# Substitutions in a nanobody designed against YdgT

The target is the transcription modulator YdgT.

Target sequence: MTALDYLLKFRKVNNLDSLEKLYDHLNYSLTDDNDIINMYRAADHRRAELVSGGRLYDMGRVPKSVWRYVM

Starting nanobody (numbered sequentially, not by an antibody scheme): QLQLVESGGGLVQAGGSLRLSCTASGFSSVMGWFRQGPGKEREFVASILVFEDVTYYADSVKGRFTISRDNAKNTLYLQMNSLKSEDTAVYYCAASRSLRTWRDEKTLYWGKGTRVTVSS

Backbone model:
């Protein structure tokens, strides 16, 4: 699955607690390195969206200033 | 387990340059460099967000040090220019698989370090 595919899955939940549950499940169950990498990228992207009040960003378009709130 | 191996440390004269490398055995979302000088606590030097290509620097190294990454080789670099005696330290590569846990140093993956000595 691509990073966008995982992002669309993560966008089905609307808060950090639900996101981290879905992330933990996928992180435990996935075994393919490409799937894991794409999932991690999408999870960080969705964390950025949720800390920005649920604002949606295209992949690669999250402002630098937003990433400080994810970290 | 994610393993990190630093190289490139050594003895260099003040004003000189040195490039550190850190090869990772697996994926991470954020990588960075920390350093520990003699008798000092470990301090942050620089970091890079692997997918976003966003970099952060400590004020003491801005304009002199450049962090970069070769994704194909899974290798992190630190180009250190205009070196000063106060840059003398053991330099540690660090990584996290989540941006959320980067600031919790006990959760990070750490290399063994590479020693940099800047002579005057």
């Amino acid at each position: 699955m691509t990073a966008l595919d995982y992002l669309l899955k993560f966008r089905k939940v609307n808060n950090l607690d639900s996101l981290e549950k879905l992330y933990d499940h996928l992180n435990y169950s996935l075994t393919d390195d490409n799937d894991i990498i794409n999932m991690y990228r999408a999870a960080d992207h969705r964390r950025a969206e949720l800390v920005s009040g649920g604002r949606l960003y295209d992949m690669g378009r999250v402002p630098k200033s937003v990433w400080r709130y994810v970290m | 387990q994610l393993q990190l191996v630093e190289s490139g440390g050594g003895l260099v004269q003040a004003g000189g340059s040195l490039r550190l490398s850190c090869t990772a055995s697996g994926f991470s979302s954020v990588m960075g460099w920390f350093r520990q000088g003699p008798g000092k606590e470990r301090e942050f030097v620089a970091s890079i967000l692997v997918f976003e290509d966003v970099t952060y620097y400590a004020d003491s190294v801005k304009g002199r040090f450049t962090i970069s990454r070769d994704n194909a080789k899974n290798t992190l670099y630190l180009q250190m220019n205009s070196l000063k005696s106060e840059d003398t330290a053991v330099y540690y590569c660090a990584a996290s698989r989540s941006l959320r846990t980067w600031r919790d140093e006990k959760t990070l993956y750490w290399g063994k370090g590479t020693r940099v000595t800047v002579s005057s």

All structures and binding effects described here are computed predictions, not experimental findings.

## Design 1: F51M and E52Q

In the starting binder, Phe51 rests against target Ile37 and Arg41, while Glu52 lies against target Trp67. Replacing them with methionine and glutamine is disfavored by the calculation, so the starting sequence remains the working design.

Met51 keeps Arg41 but loses Ile37, Gln52 still touches Trp67, and binder Trp102 picks up target Met71. Losing either the aromatic ring or the negative charge could be responsible.

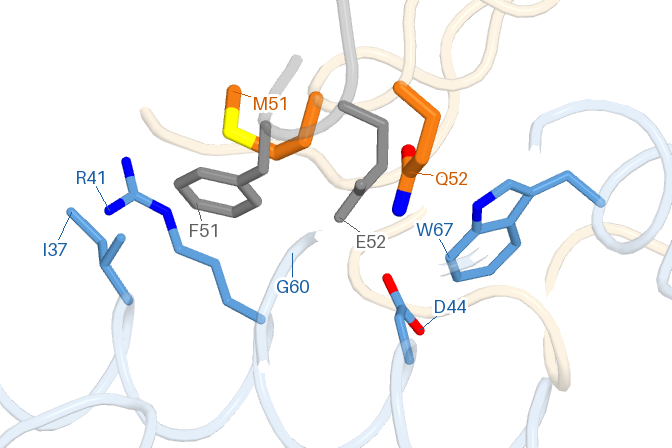
F51M and E52Q near target Ile37, Arg41 and Trp67, with old side chains in gray, new ones in orange and target residues in blue. Here and below, any dashes link polar atoms that lie close in one sampled model; a bond that most other predictions lack is treated as absent in the text.

## Design 2: E52L and W102F

Leucine replaces binder Glu52 beside target Trp67, and phenylalanine replaces Trp102, which only grazes target Met71. Predicted affinity falls.

Leu52 reaches target Arg41 and Asp44 as well as Trp67, Phe102 settles on Met71, and new hydrogen bonds appear elsewhere. However, binder Leu49, Val54 and Arg97 let go of target Met71, Lys64 and Tyr40, respectively. The local gains may come at the expense of the wider fit.

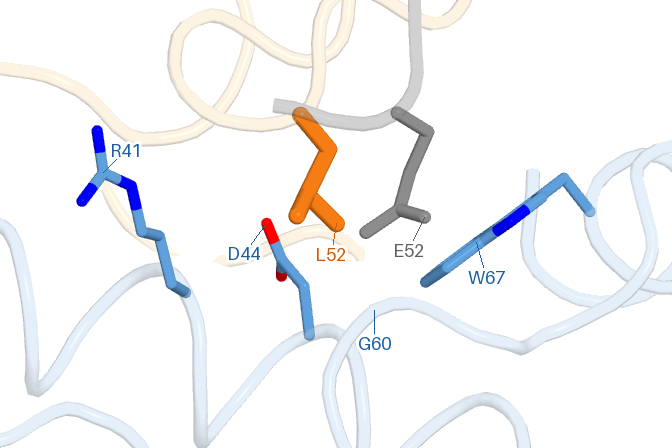
E52L with target Arg41, Asp44 and Trp67.

## Design 3: E52V

Binder Glu52, the neighbor of target Trp67, now changes alone, to valine. The design underperforms in silico.

Val52 keeps the Trp67 contact, binder Tyr56 gains a hydrogen bond to that residue's backbone, and binder Trp102 meets target Met71. These contacts do not explain the decline. Glutamate's charge or reach may matter here.

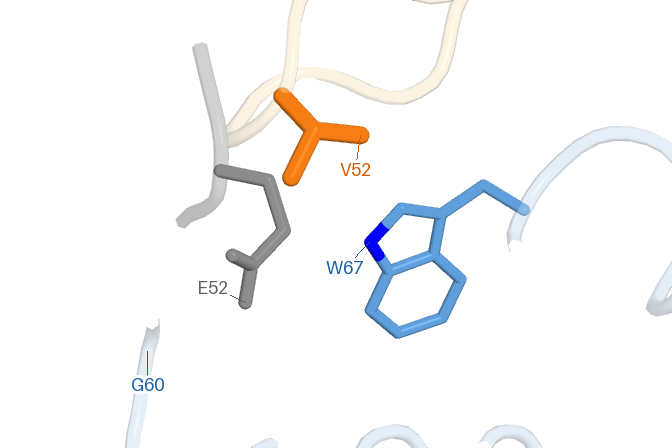
E52V beside target Gly60 and Trp67.

## Design 4: F27H and V54I

Binder Phe27, which sits on target Ile37 and Tyr40, becomes histidine, and Val54, against target Lys64, becomes isoleucine. Predicted affinity rises, and both substitutions enter the working design.

His27 preserves the old ring's contacts and also touches and hydrogen bonds to target Asp33. Ile54 stays on Lys64, and binder Ser98 gains a hydrogen bond to target Arg47. A polar ring could suit the nearby acid, or isoleucine could better cover the lysine's carbon chain, but their contributions cannot be separated.

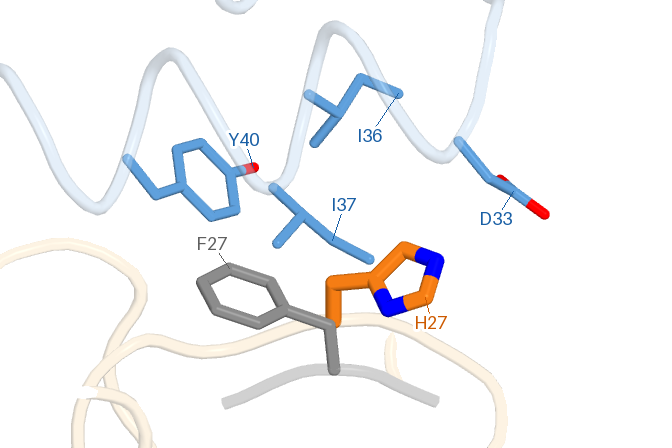
F27H with target Asp33, Ile37 and Tyr40.

## Design 5: L49I and L99I

Two binder leucines become isoleucine. Leu49 touches target Trp67 and Met71, while Leu99 contacts target Asp44, Trp67 and Val70 and makes a backbone hydrogen bond to Asp44. The calculation disfavors the pair.

Both isoleucines keep those packing partners, and Ile99 adds Met71, but its backbone bond is absent. Branching closer to the main chain may fit less well at one or both sites.

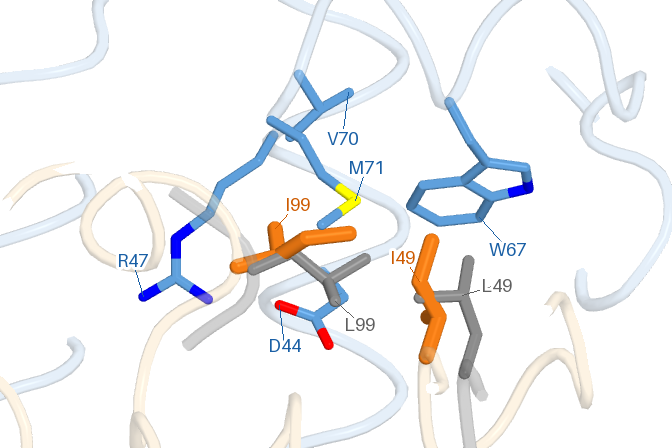
L49I and L99I among target Asp44, Trp67, Val70 and Met71.

## Design 6: L99T and R100L

Threonine replaces binder Leu99 against target Asp44, Trp67 and Val70, and leucine replaces Arg100, which forms a salt bridge with target Glu20. Predicted affinity falls sharply.

Thr99 hydrogen bonds to Asp44 but gives up the leucine's packing. Leu100 lies against target Leu16, Arg47 and Val70, with no charge to offer Glu20. Binder Arg97 also leaves target Tyr40, and binder Glu52 sits near the similarly charged Asp44. The lost salt bridge is one plausible cost among several.

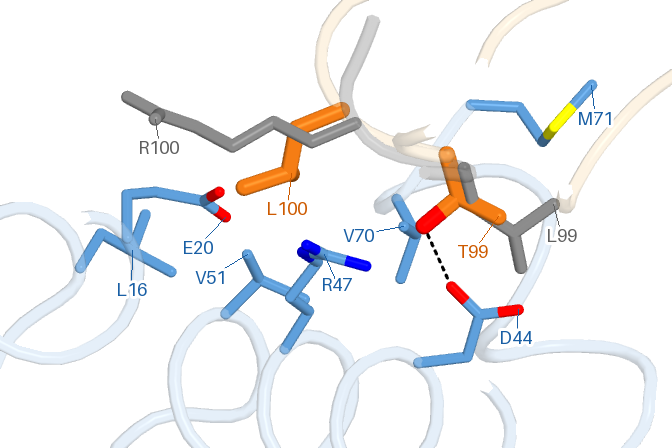
L99T and R100L with target Leu16, Glu20, Asp44, Arg47 and Val70.

## Design 7: R100Y

Binder Arg100, the salt bridge partner of target Glu20, becomes tyrosine with no accompanying substitution. This underperforms the working design in silico.

Tyr100 touches target Glu20 and Arg47 but cannot form an ion pair. Hydrogen bonds from binder Ser29 and the Leu99 backbone to target Asp44 also disappear. Arginine probably contributes through its charge, and may help position the surrounding loop.

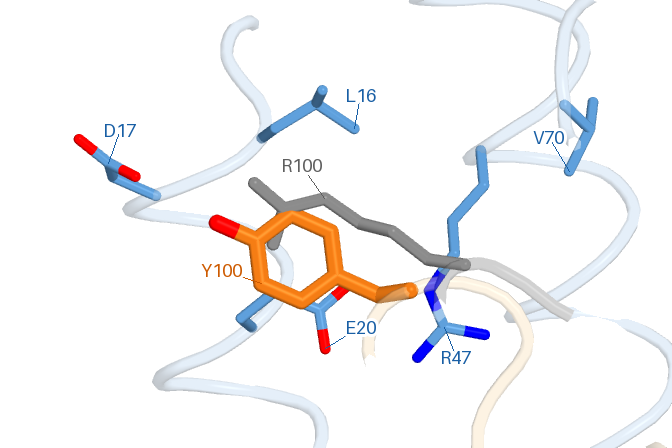
R100Y near target Glu20 and Arg47.

## Design 8: F51D and R100Q

Binder Phe51, now resting on target Ile37, Tyr40 and Arg41, becomes aspartate, while Arg100, paired with target Glu20, becomes glutamine. The combination is strongly disfavored by the calculation.

The binder cannot be placed reliably, so there are no new contacts to interpret. Removing aromatic packing and a salt bridge together may leave too little to fix its orientation.

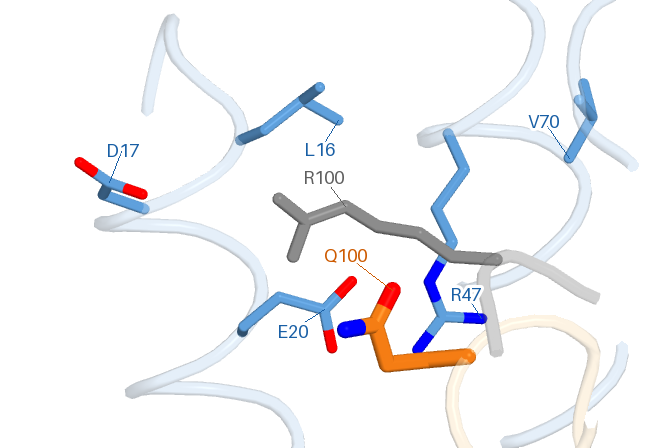
R100Q with target Glu20, Arg47 and Val70.

## Design 9: S98T

Binder Ser98 hydrogen bonds to target Arg47, and threonine adds a methyl group while keeping a hydroxyl. The substitution is favored by the calculation and joins the working design.

Thr98 trades that hydrogen bond for packing against target Tyr23 and Tyr40, suggesting that the methyl fills space beside the rings. Binder Tyr56 gains a hydrogen bond to the backbone of target Lys64, and binder Arg100 meets target Arg47 despite their shared charge. Binder His27 loses target Asp33 and Tyr40, so those contacts appear dispensable.

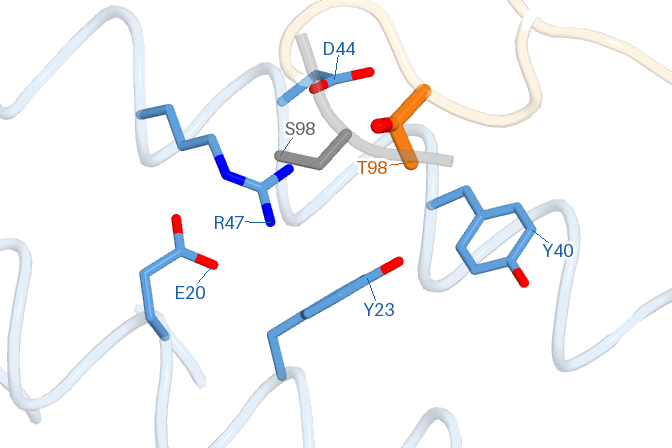
S98T with target Tyr23, Tyr40 and Arg47.

## Design 10: I54W and R97Y

Aromatic residues replace binder Ile54, on target Lys64, and Arg97, on target Tyr40. The design underperforms by a wide margin in silico.

Tyr97 keeps Tyr40, and Trp54 spreads across target Lys64, Trp67, Arg68 and Met71. Meanwhile, binder Thr55 and Tyr56 lose their hydrogen bonds to Lys64, and Tyr56 stops packing against it. The bulky indole may displace useful neighbors, although R97Y could also contribute.

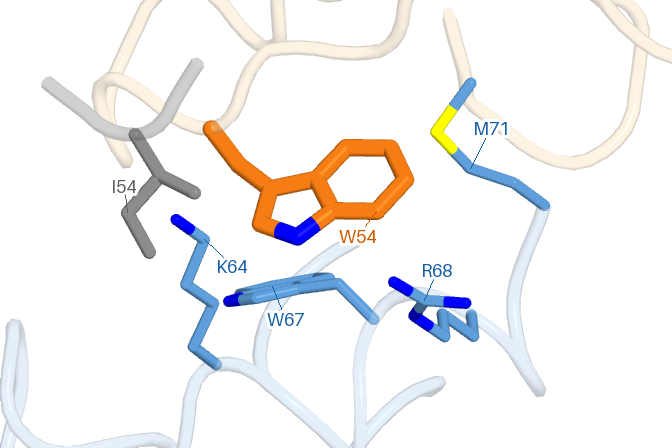
I54W with target Lys64, Trp67, Arg68 and Met71.

## Design 11: L49N and I54A

Binder Leu49, against target Trp67 and Met71, becomes asparagine, and Ile54, against target Lys64, shrinks to alanine. There is a large fall in predicted affinity.

No dependable model of the complex emerges. A likely cause is lost hydrophobic surface, since one side chain turns polar and the other loses most of its reach.

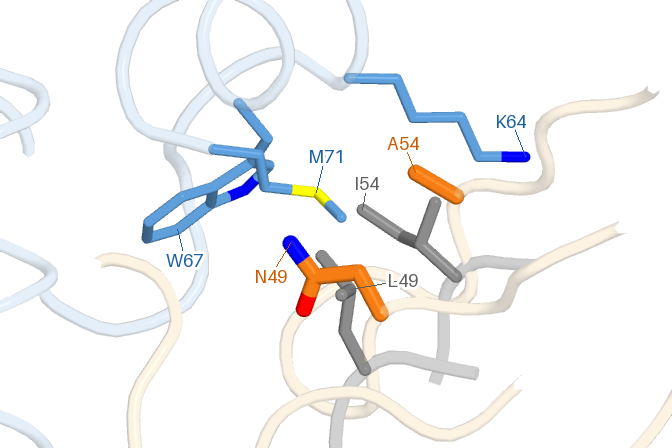
L49N and I54A with target Lys64, Trp67 and Met71.

## Design 12: T98L and W102F

Leucine replaces binder Thr98 beside target Tyr23 and Tyr40, and phenylalanine replaces Trp102, which just brushes target Met71. The calculation strongly disfavors this design.

Leu98 still touches both tyrosines, Phe102 finds no stable partner, and binder Leu99 loses the contact it now has with Met71. Leucine may be too large for position 98, but W102F is never tested alone and could share the cost.

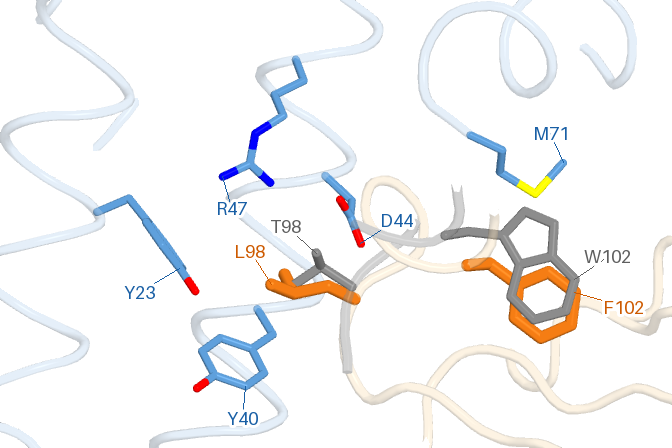
T98L and W102F with target Tyr23, Tyr40 and Met71.

## Design 13: H27I and E52I

Binder His27, on target Ile37, and Glu52, on target Trp67, both become isoleucine. Predicted affinity falls steeply.

Ile27 adds target Asp33 and Tyr40, and Ile52 keeps Trp67, but binder Thr98 loses Tyr40. Ile27 might compete for that tyrosine, and design 3 suggests that a branched hydrophobic residue at 52 carries its own penalty.

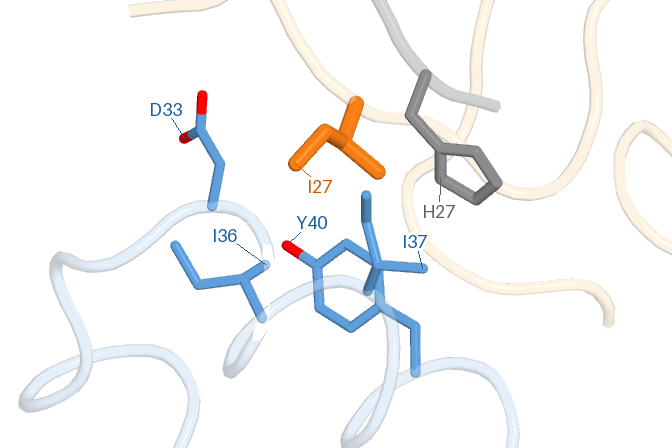
H27I near target Asp33, Ile37 and Tyr40.

## Design 14: H27I and I54W

Isoleucine again replaces binder His27 at target Ile37, this time with tryptophan replacing Ile54 at target Lys64. In silico, the result greatly underperforms the working design.

Ile27 adds target Asp33 and Tyr40, while Trp54 adds target Trp67, Arg68 and Met71 and hydrogen bonds to the Lys64 backbone. As in design 10, binder Thr55 and Tyr56 lose their hold on Lys64. The repetition points to tryptophan as the cause of that disruption, though not necessarily of the whole decline.

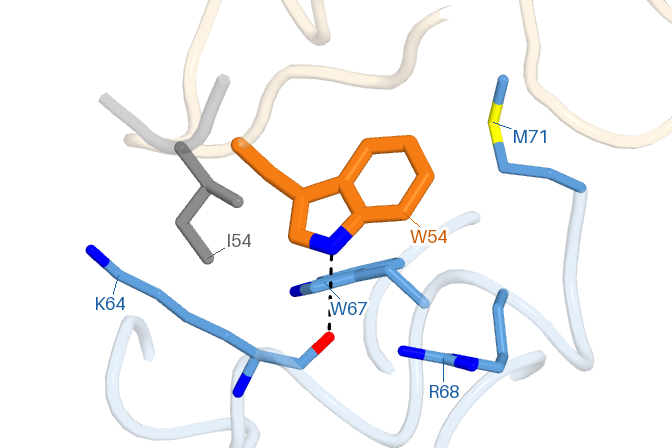
I54W beside target Lys64, Trp67, Arg68 and Met71.

## Design 15: L49M

Methionine takes the place of binder Leu49 against target Trp67 and Met71. Predicted affinity falls.

Met49 has the same partners, so the contacts offer no explanation. Leucine's shape may fit better, or the more flexible methionine may cost more to hold in place.

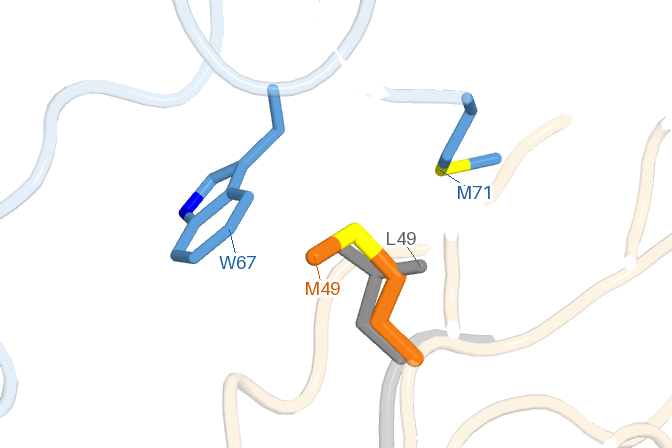
L49M with target Trp67 and Met71.

## Design 16: R97F and R100D

Binder Arg97, on target Tyr40, becomes phenylalanine. Arg100, which pairs with target Glu20, touches target Arg47 and makes a backbone hydrogen bond to target Asp44, becomes aspartate. The pair is heavily disfavored by the calculation.

Phe97 retains Tyr40, and Asp100 retains Arg47 and the backbone bond, but an acid now faces Glu20. Turning attraction into repulsion is the likeliest cost, though R97F is not tested separately.

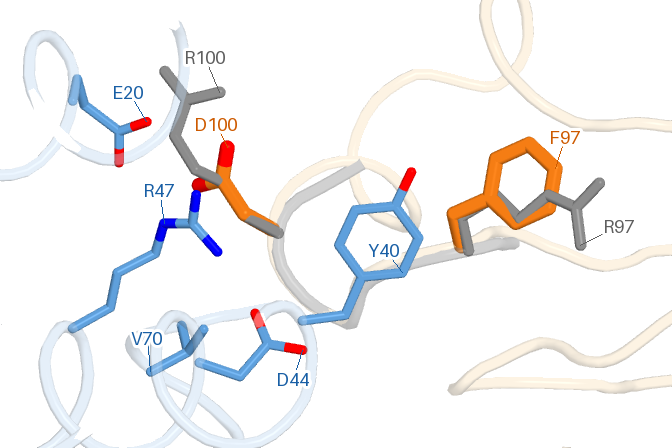
R97F and R100D with target Glu20, Tyr40, Asp44 and Arg47.

## Design 17: L99A and T101D

Alanine replaces binder Leu99, which touches target Asp44, Trp67 and Met71, and aspartate replaces Thr101, which has no consistent target contact. Predicted affinity rises substantially, and both substitutions are kept.

Ala99 preserves the packing on Asp44 and Trp67 and the backbone hydrogen bond to Asp44. It releases Met71, which binder Val30 now touches. Asp101 has no stable partner either, so the contacts explain little of the gain. A smaller residue at 99 may let the loop seat better, or Asp101 may act through loop shape or longer-range electrostatics.

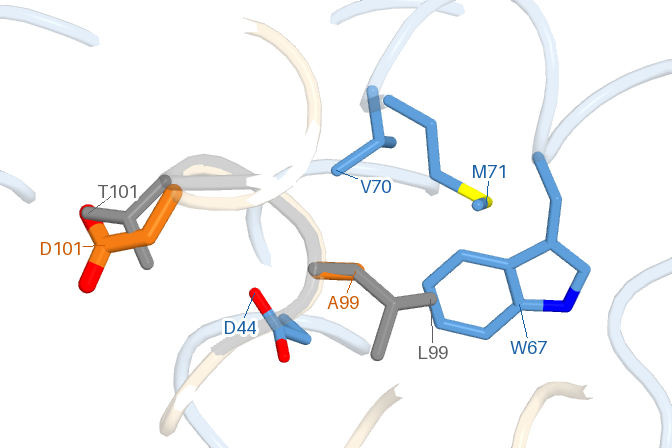
L99A and T101D with target Asp44, Trp67, Val70 and Met71.

## The final design: F27H, V54I, S98T, L99A and T101D

Design 17 is the best overall. It far outperforms the starting nanobody in silico, and its interface is predicted with confidence.

Final sequence: QLQLVESGGGLVQAGGSLRLSCTASGHSSVMGWFRQGPGKEREFVASILVFEDITYYADSVKGRFTISRDNAKNTLYLQMNSLKSEDTAVYYCAASRTARDWRDEKTLYWGKGTRVTVSS

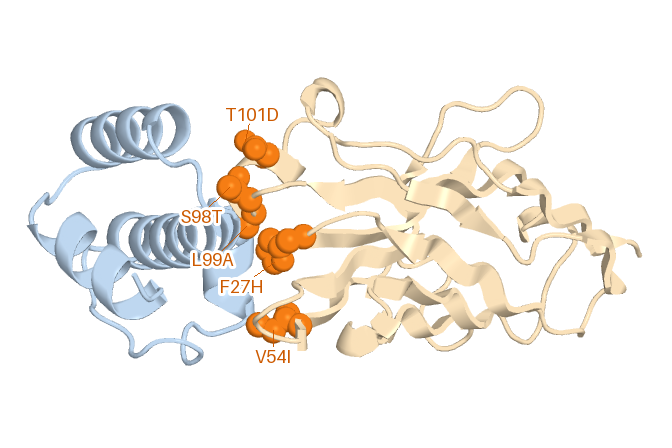
The final complex, with the target in pale blue, the binder in pale orange and side chains that differ from the start as orange spheres.

## What the predictions favor against YdgT

The predictions favor a binder that covers target Trp67 and Met71, packs against target Tyr23 and Tyr40, and offers target Glu20 a positive charge. Single substitutions give the clearest guidance on the binder: arginine over tyrosine at 100, threonine over serine at 98, leucine over methionine at 49, and glutamate over valine at 52.

Paired substitutions more tentatively support histidine at 27 against target Ile37, phenylalanine at 51 against target Arg41, arginine at 97 against target Tyr40, and a medium-sized aliphatic residue at 54. Alanine at 99 is favored together with aspartate at 101. The best model also keeps hydrogen bonds from binder Thr55 and Tyr56 to target Lys64, and from the backbone of binder residues 99 and 100 to target Asp44.

The calculations argue against removing or reversing the charge at binder position 100, placing branched hydrophobic residues at 52, and probably using small polar residues at 49 or 51. Extra bulk also calls for caution: tryptophan at 54 touches more of the target, yet both designs carrying it lose neighboring hydrogen bonds and much predicted affinity.